Design review of a minibinder against 6,7-dimethyl-8-ribityllumazine synthase

Target sequence: MRIALVVARFYEDLAERLEAGARAVLAESGITDLETFDVPGAYELPMAAKLAAESGRYAAVVCLGAVIRGETSHYDYVCGEAARGIQTVQLETGVPCSFGVLTVDTLHQALARSGGDKRDSGRHAAEAVLALLAVKQRLATAG

Starting binder sequence: GLKEYIDYIDREIVRLRKEYRSPEAKRIMNRFFSELEDIDEKYAAPDLSEEEKEDYQREMERLFRRFLRKLERARRQ

Predicted starting complex, target first:
């Protein structure tokens, strides 16, 4: 099973931390066939997820990035469009697309949620696609 | 004020992460980030009084001093 990671690297260090969290969860579940696509920022995540989902090459898409209110103009707009766009892609394509995007007020909040523990949004995003894939598998075998 | 102190803390975090790179220092920092978030959540109300803003800053100051002492102790190892 192959999973796409779509990573917004505007905040390169945070992106690396989130990616590590997501990869750790996927590896714990035995998933090592991953392909990563880099984009500049969170606004680009929905389109990259759409391209990956529509390609037919991936079972799921994990979207990763960060938007920090004090450092990003149009914070609410970028966060809203990213979340709405990623949700739209997964509902329209049937391919799970998780939202591992930090939407925070400060750098230390972003770091608290990318530290590799239970608060890590990269871990949560990977867990979310695994949960959805489990639902899909259960529904397919129940028939 | 409070906003300026929060900015100061974030600048110090950037500096300290470059200076302290050991596994123990990273664990201390991740714990510190989690405890800062706990304080942020305690004071998450949209219209804090001036007294609440002062309490918020004092809690962060106490946490930051404790964190710096832990980092210094770890450096000796």
């Amino acid at each position: 099973m192959r999973i796409a990671l779509v990573v917004a690297r505007f905040y390169e260090d945070l992106a690396e931390r989130l990616e590590a969290g997501a990869r750790a969860v996927l590896a714990e579940s035995g998933i090592t066939d991953l392909e990563t696509f880099d984009v500049p920022g969170a606004y680009e995540l929905p389109m990259a997820a759409k391209l990956a989902a529509e390609s037919g090459r991936y079972a799921a898409v994990v979207c990763l990035g960060a938007v920090i209110r004090g450092e990003t103009s149009h914070y609410d707009y970028v966060c809203g469009e990213a979340a709405r766009g990623i949700q739209t892609v997964q509902l329209e394509t049937g391919v799970p697309c998780s939202f591992g995007v930090l939407t925070v007020d400060t750098l230390h909040q972003a770091l608290a949620r990318s530290g590799g523990d239970k608060r890590d949004s990269g871990r949560h995003a990977a867990e979310a696609v695994l949960a959805l894939l489990a639902v899909k598998q259960r529904l397919a075998t129940a028939g | 004020g409070l906003k300026e102190y929060i900015d100061y803390i974030d600048r110090e975090i950037v500096r300290l992460r470059k200076e302290y790179r050991s596994p123990e220092a990273k664990r201390i920092m991740n714990r510190f980030f989690s405890e800062l978030e706990d304080i942020d959540e305690k004071y998450a109300a949209p219209d804090l009084s001036e007294e609440e803003k002062e309490d918020y800053q004092r809690e962060m100051e106490r946490l930051f001093r404790r964190f710096l002492r832990k980092l210094e102790r770890a450096r000796r190892q």

All structures and binding outcomes described here are computed predictions, not laboratory measurements.

Trial 1. Binder Asp10 goes to Asn and Phe33 to Gln. Asp10, on helix 1, hydrogen-bonds to the backbone of target Leu107 and His108 and to the His108 side chain, while Phe33, on helix 2, rests against target Leu111 and Ala112. In silico, the variant's predicted affinity falls far below that of the starting design, which remains the parent sequence. No reliable bound arrangement emerges. Losing the aspartate's charge or placing a polar amide on a hydrophobic patch could each be responsible.

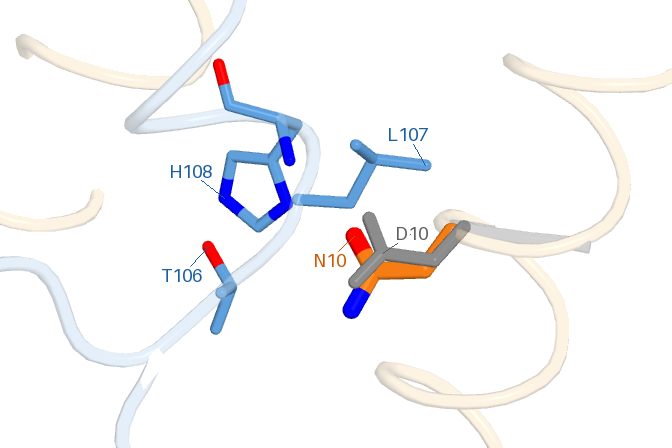
Asp10 to Asn, overlaid on the parent's pose near target Thr106, Leu107 and His108, with the old side chain gray, the new one orange and target residues blue. Here and below, any dashes link polar atoms that lie close in one sampled model; a bond that most other predictions lack is treated as absent in the text.

Trial 2. Binder Phe33 goes to Met and Asp38 to Glu, both on helix 2. Phe33 covers target Leu111 and Ala112, and Asp38 forms a salt bridge with target Arg119. Taken together, the mutations appear to strongly disfavor predicted binding. The binder cannot be placed with confidence, so the contacts do not explain why these conservative changes cost so much.

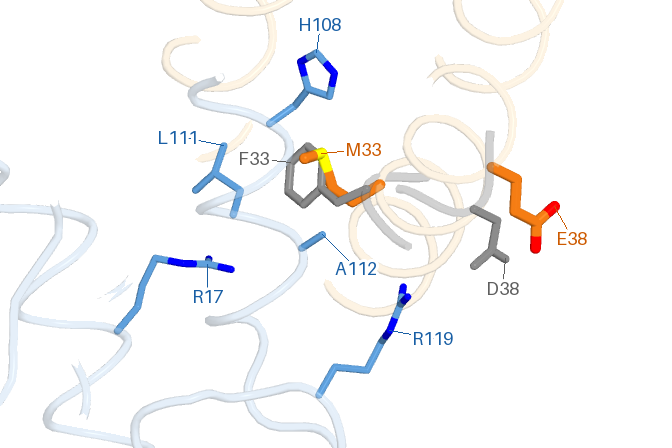
Phe33 to Met and Asp38 to Glu, with target Leu111, Ala112 and Arg119.

Trial 3. Binder Asp10 goes to Tyr and Phe33 to Ile, replacing the residues that meet target Leu107 and His108, and Leu111 and Ala112, respectively. The pair is expected to weaken binding greatly. Ile33 keeps the same partners, but Tyr10 lies against target Leu14, Leu107 and Leu111 without the aspartate's hydrogen bonds. The binder shifts, and its Arg17 loses a salt bridge to target Asp13. The bulky tyrosine may be displacing helix 1.

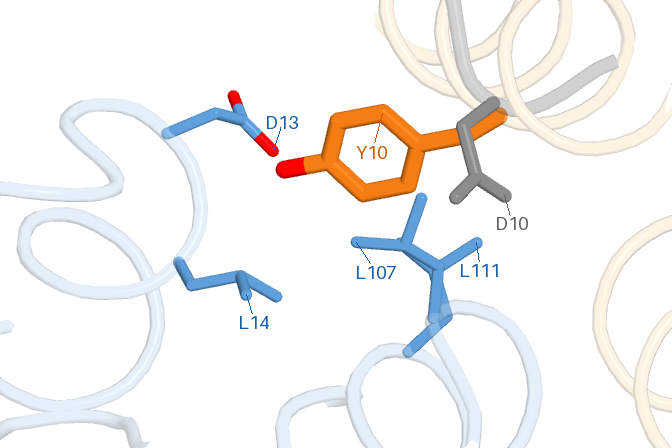
Asp10 to Tyr, with the old binder overlaid on the new pose beside target Asp13, Leu14, Leu107 and Leu111.

Trial 4. Binder Arg17 goes to Leu and Phe33 to Met. The arginine, on helix 1, pairs with target Asp13 and shares target Leu111 with Phe33, but sits near the like charge of the target's own Arg17. In silico, predicted affinity declines relative to the parent sequence. Both new residues retain the hydrophobic contacts, but the salt bridge goes, as do hydrogen bonds from binder Asn30 to target Arg17 and from the binder's Ser34 backbone to target Arg119. Either mutation could be loosening the fit.

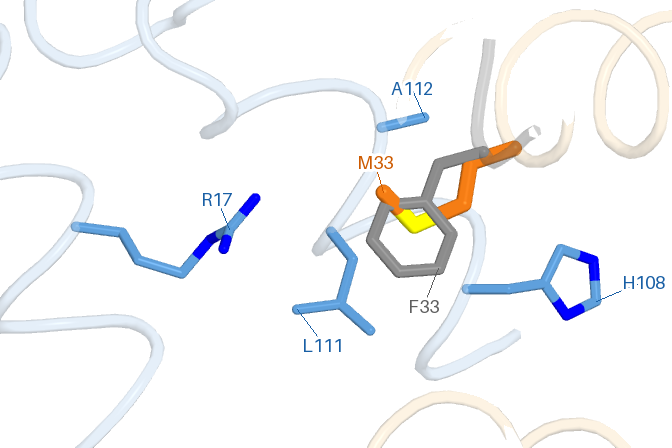
Phe33 to Met, with target Arg17, His108, Leu111 and Ala112.

Trial 5. Binder Ser34, on helix 2, goes to Tyr. The serine meets the target through a hydrogen bond from its backbone to Arg119. Taken on its own, the mutation appears to favor predicted binding, and it joins the parent sequence. Tyr34 keeps that bond, lies against target Asp117 and Arg119, and hydrogen-bonds to Asp117. Binder Glu41 also gains a salt bridge with target Arg113. The advantage over serine plausibly comes from these added contacts.

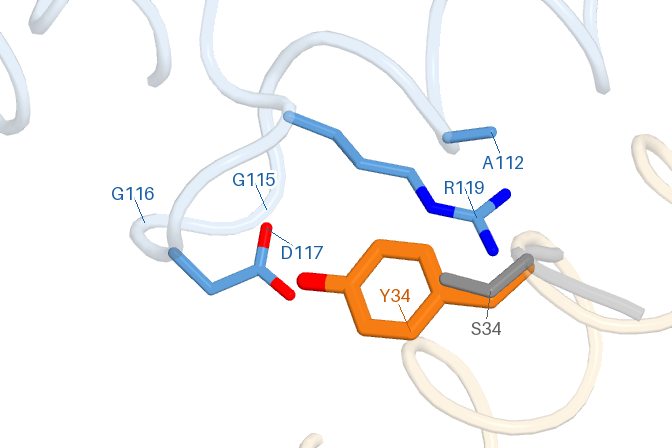
Ser34 to Tyr, with target Ala112, Gly115, Asp117 and Arg119.

Trial 6. Binder Arg17 goes to Ile and Phe33 to Met. Both old residues touch target Leu111, with the arginine also reaching target Asp13 and the phenylalanine target Ala112. These mutations are expected to weaken binding severely, and no dependable complex is predicted. Met33 has now fared poorly alongside three different mutations, which casts suspicion on it without isolating it.

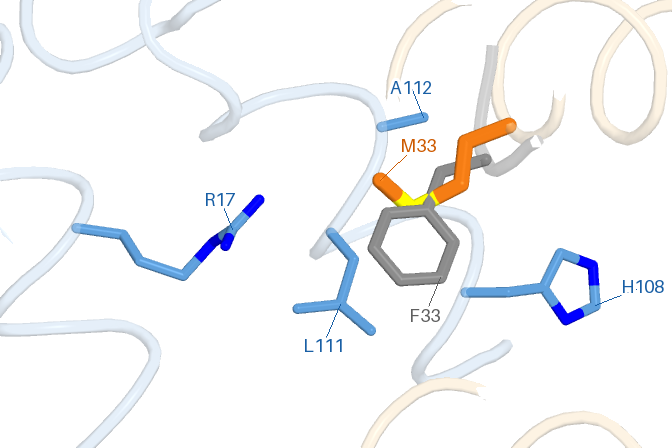
Phe33 to Met, shown beside target Arg17, His108, Leu111 and Ala112.

Trial 7. Binder Ile13 goes to Val and Phe33 to His. Ile13, on helix 1, only grazes target His108 and Leu111, whereas Phe33 sits on target Leu111 and Ala112. The variant's computed affinity drops far below that of the parent sequence. Its position on the target is uncertain. Histidine keeps a ring but may be too polar for this patch, although the shorter valine could contribute.

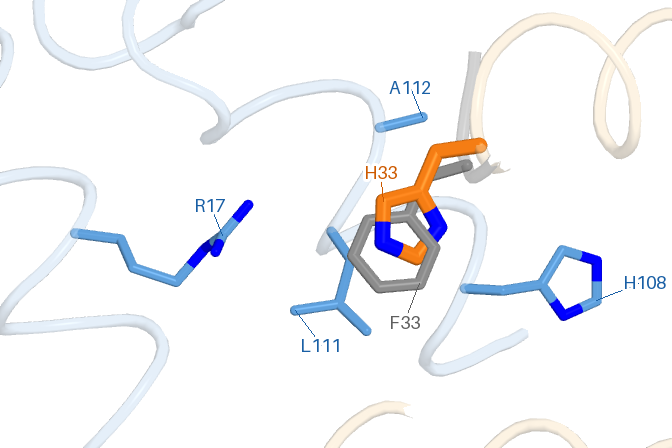
Phe33 to His, with target Arg17, His108, Leu111 and Ala112.

Trial 8. Binder Phe33, the partner of target Leu111 and Ala112, goes to Lys. On its own, this mutation appears to strongly disfavor binding in the prediction. No trustworthy pose results. The likely reason is that a flexible, charged chain cannot replace a flat hydrophobic ring, since burying a charge against leucine and alanine is costly.

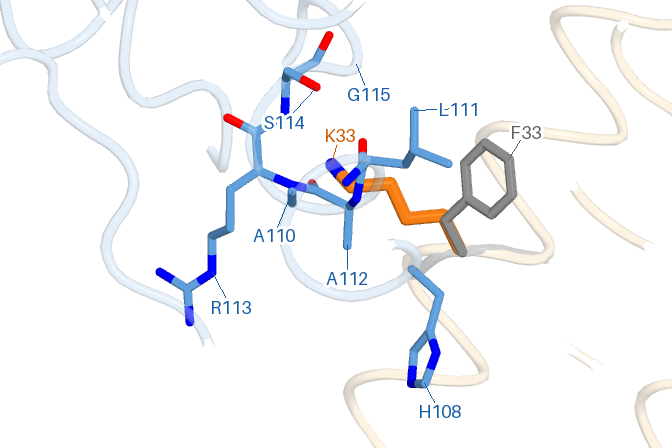
Phe33 to Lys, overlaid on the parent's pose near target His108, Leu111, Ala112 and Arg113.

Trial 9. Binder Ile9 goes to Val and Arg17 to Met, both on helix 1. Ile9 has no lasting target contact, while the arginine pairs with target Asp13, touches target Leu111 and lies near target Arg17. The pair is expected to improve binding, and both mutations enter the parent sequence. Met17 keeps the Leu111 contact, and Val9 makes no consistent one. The binder's Tyr34 backbone bond and Glu41 salt bridge disappear. Relief of repulsion from target Arg17 may outweigh losing the Asp13 pairing, though Val9's share is unknown.

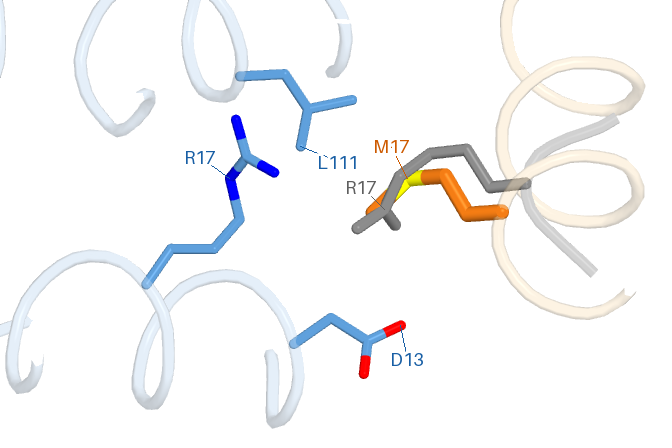
Binder Arg17 to Met, with target Asp13, Arg17 and Leu111.

Trial 10. Binder Phe33 goes to Trp, changing the aromatic ring over target Leu111 and Ala112. In silico, predicted affinity declines sharply relative to the parent sequence. Trp33 touches the same residues, and binder Asp10 loses its hydrogen bond to the backbone of target His108. So small a change in contacts hardly explains the decline, but the larger ring may fit the space poorly.

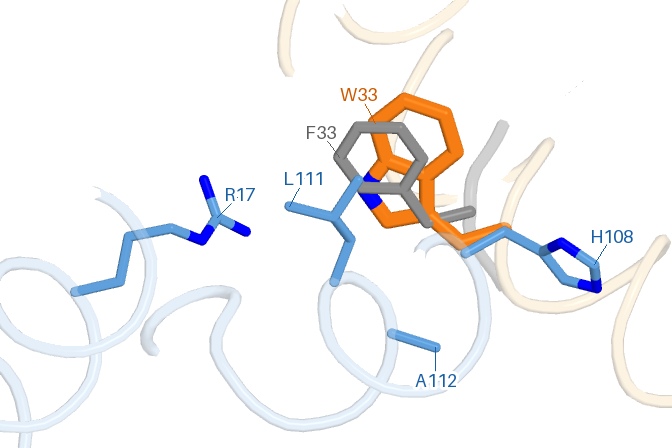
Phe33 to Trp, with target Arg17, His108, Leu111 and Ala112.

Trial 11. Binder Asp40, on helix 2, goes to Asn. The aspartate leans on target His108 and hydrogen-bonds to it and to target Gln109. Taken alone, the mutation appears highly unfavorable to modelled binding. The binder finds no convincing placement. Because asparagine is nearly the same size, the loss suggests a need for the carboxylate's charge or its ability to accept hydrogen bonds.

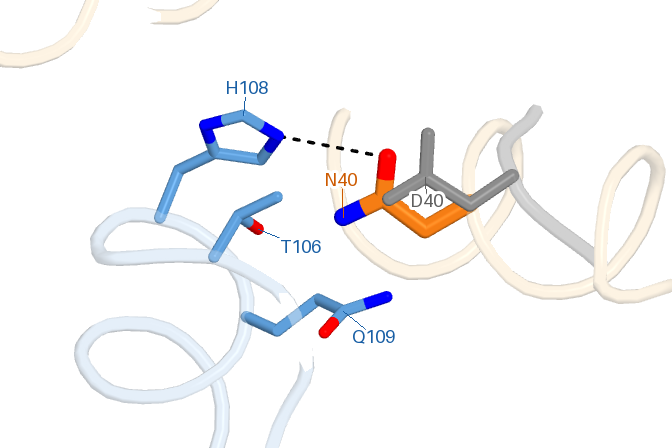
Asp40 to Asn, with target Thr106, His108 and Gln109.

Trial 12. Binder Asp10 goes to Leu and Asn30 to Gln. Asp10 hydrogen-bonds to target Leu107 and His108, and Asn30, on helix 2, to target Arg17 and the backbone of target Gly115. The mutations are expected to weaken binding greatly, and the resulting complex is too uncertain to read. A leucine side chain cannot hydrogen-bond, and the longer glutamine may overshoot its partners, so either could be the cause.

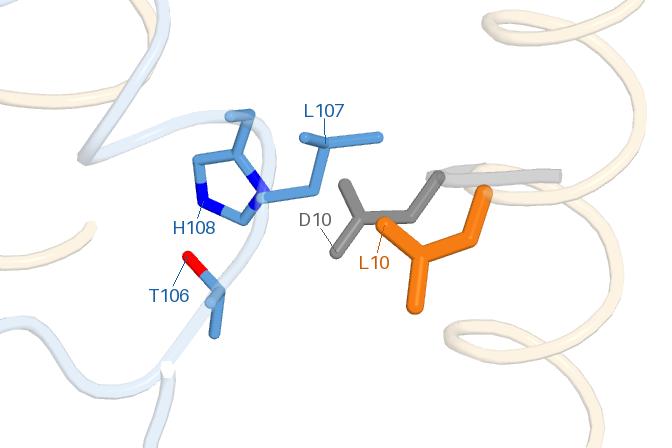
Asp10 to Leu, overlaid on the parent's pose near target Thr106, Leu107 and His108.

Trial 13. Binder Tyr34 goes to Ala and Leu63 to Ala. Tyr34 contacts target Ala112, Asp117 and Arg119, while Leu63, on helix 3, has no regular target partner. The variant's computed affinity improves over the parent sequence, and both mutations are carried forward. Ala34 only brushes target Ala112 and Arg119, and binder Asp10 loses its bond to the target's His108 backbone. The contacts do not explain the gain. Alanine's preference for helices or altered packing within the binder might, but neither mutation can be credited alone.

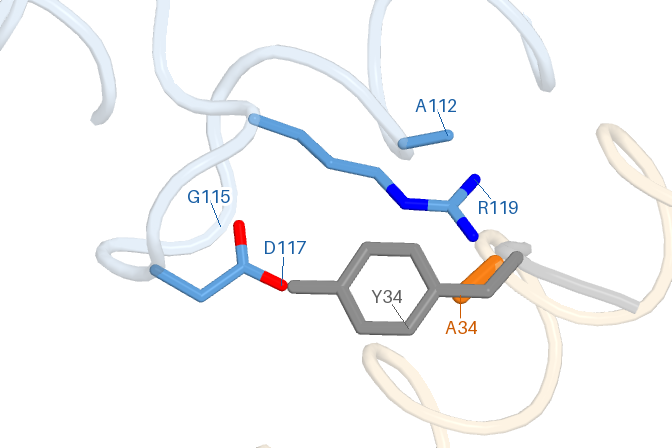
Tyr34 to Ala, with target Ala112, Gly115, Asp117 and Arg119.

Trial 14. Binder Met17 goes to Lys and Phe33 to Thr. Both old residues lie against target Leu111, and Phe33 also covers target Ala112. Together, the mutations appear to strongly disfavor predicted binding. Those contacts persist, and Lys17 restores a salt bridge to target Asp13, but it also returns positive charge to the vicinity of target Arg17. That repulsion, threonine's smaller hydrophobic surface, or both may account for the result.

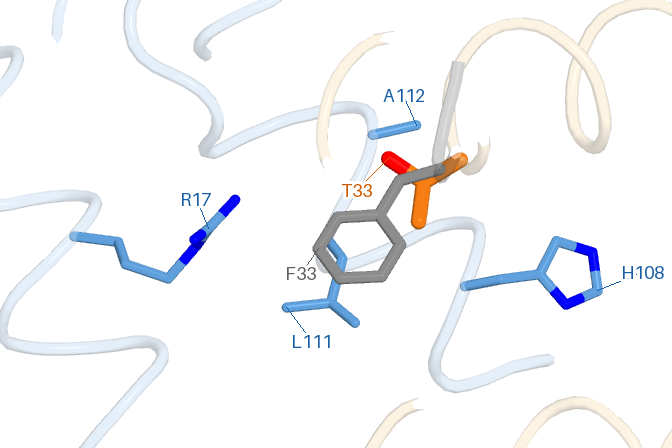
Phe33 to Thr, with target Arg17, His108, Leu111 and Ala112.

Trial 15. Binder Asp40, which hydrogen-bonds to target His108 and Gln109, goes to Lys. The mutation is expected to weaken binding by a wide margin. Lys40 rests on Gln109 without those bonds, and binder Glu37 no longer packs against target Arg113. As with asparagine, the likely cost is removing a carboxylate suited to these polar partners.

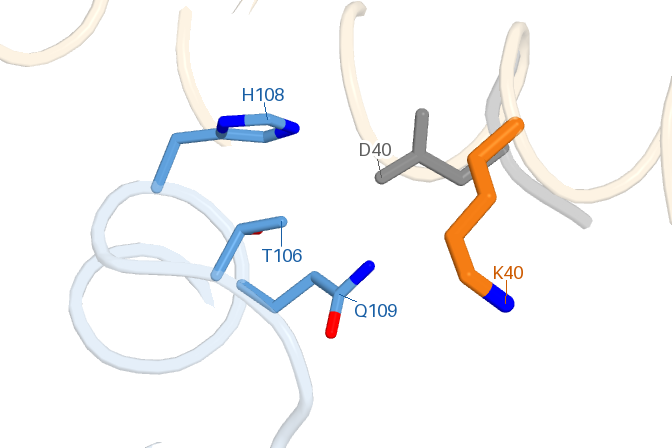
Asp40 to Lys, with target Thr106, His108 and Gln109.

Trial 16. Binder Asp10 goes to Glu and Phe33 to Lys. Asp10 bonds to the target's Leu107 backbone and His108 side chain, and Phe33 covers target Leu111 and Ala112. In silico, predicted affinity falls far below that of the parent sequence, with no reliable pose. Lys33 alone has a similar effect in trial 8, so this says little about glutamate at position 10.

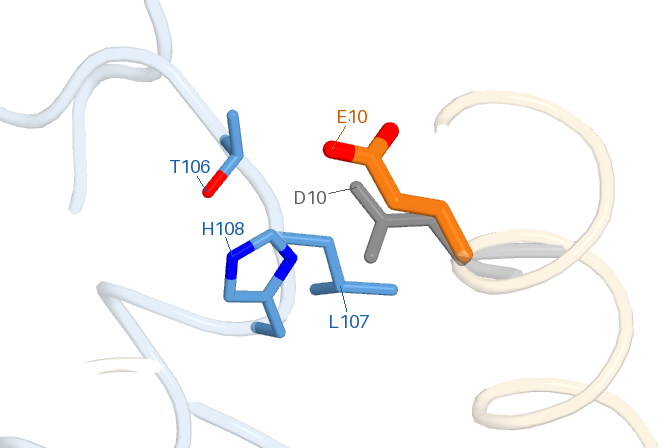
Asp10 to Glu, overlaid on the parent's pose near target Thr106, Leu107 and His108.

Trial 17. Binder Arg21, a loop residue without persistent target contact, goes to Gln. Taken on its own, the mutation appears binding-neutral in the prediction, and it is not kept. Gln21 likewise finds no lasting partner, which probably explains the indifference. The binder's Ala34 backbone gains a hydrogen bond to target Arg119 without evident benefit.

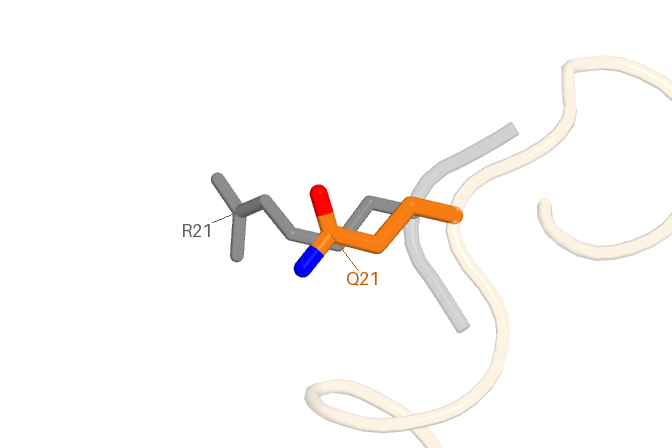
Arg21 to Gln, with no target residue close enough to be drawn.

Trial 18. Binder Glu51, on helix 3 and without steady contact with the target, goes to Arg. The mutation is expected to leave binding about as it is, and the parent sequence stands. Arg51 does not engage the target either, so the charge reversal probably goes unfelt at the interface. Binder Asp10 regains its bond to the target's His108 backbone, a contact that does not track the outcomes.

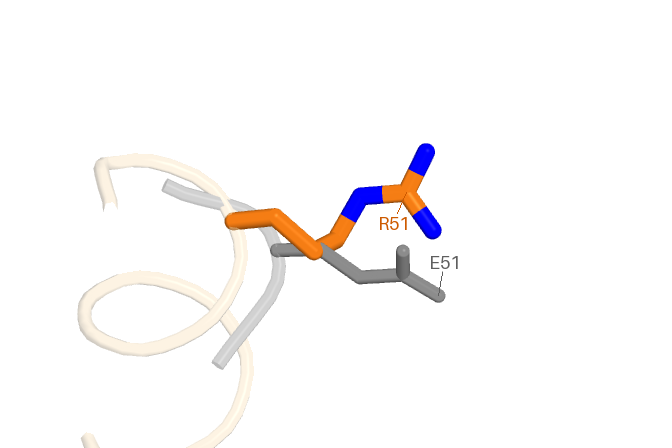
Glu51 to Arg, with no target residue near enough to show.

The best design comes from trial 13. Relative to the start, it carries Ile9 to Val, Arg17 to Met, Ser34 to Ala and Leu63 to Ala. It is predicted to bind far better than the starting design, and its interface is modelled with confidence.

Final binder sequence: GLKEYIDYVDREIVRLMKEYRSPEAKRIMNRFFAELEDIDEKYAAPDLSEEEKEDYQREMERAFRRFLRKLERARRQ

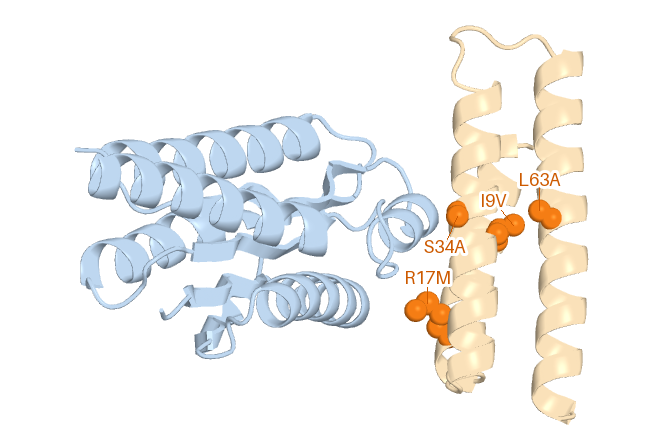
The whole final complex, with the target pale blue, the binder pale orange and the side chains that differ from the start as orange spheres.

The predictions favor a binder that covers target Leu111 and Ala112 with hydrophobic side chains and meets the surrounding polar groups mainly with acids. Binder position 33 does best with phenylalanine: lysine and tryptophan each cost heavily alone, and every paired replacement also fares worse. Position 40 favors aspartate against target His108 and Gln109, rather than an amide or a positive charge. Binder Asp10 looks worth keeping for its hydrogen bonds to target Leu107 and His108, although it is never mutated alone. At binder position 17, methionine, gained together with Val9, reaches target Leu111 while avoiding positive charge beside target Arg17.

The rest of the modelled interface pairs binder Asn30 with target Arg17 and Gly115, binder Leu36 with target His108, binder Glu37 with target Arg113 and Arg119, and binder Asp38 with target Arg119, though no trial isolates these. Binder position 34 is more permissive, accepting tyrosine or, alongside Ala63, alanine. The charge changes at binder positions 21 and 51 make little predicted difference. Above all, the predictions favor leaving binder Phe33 and Asp40 intact.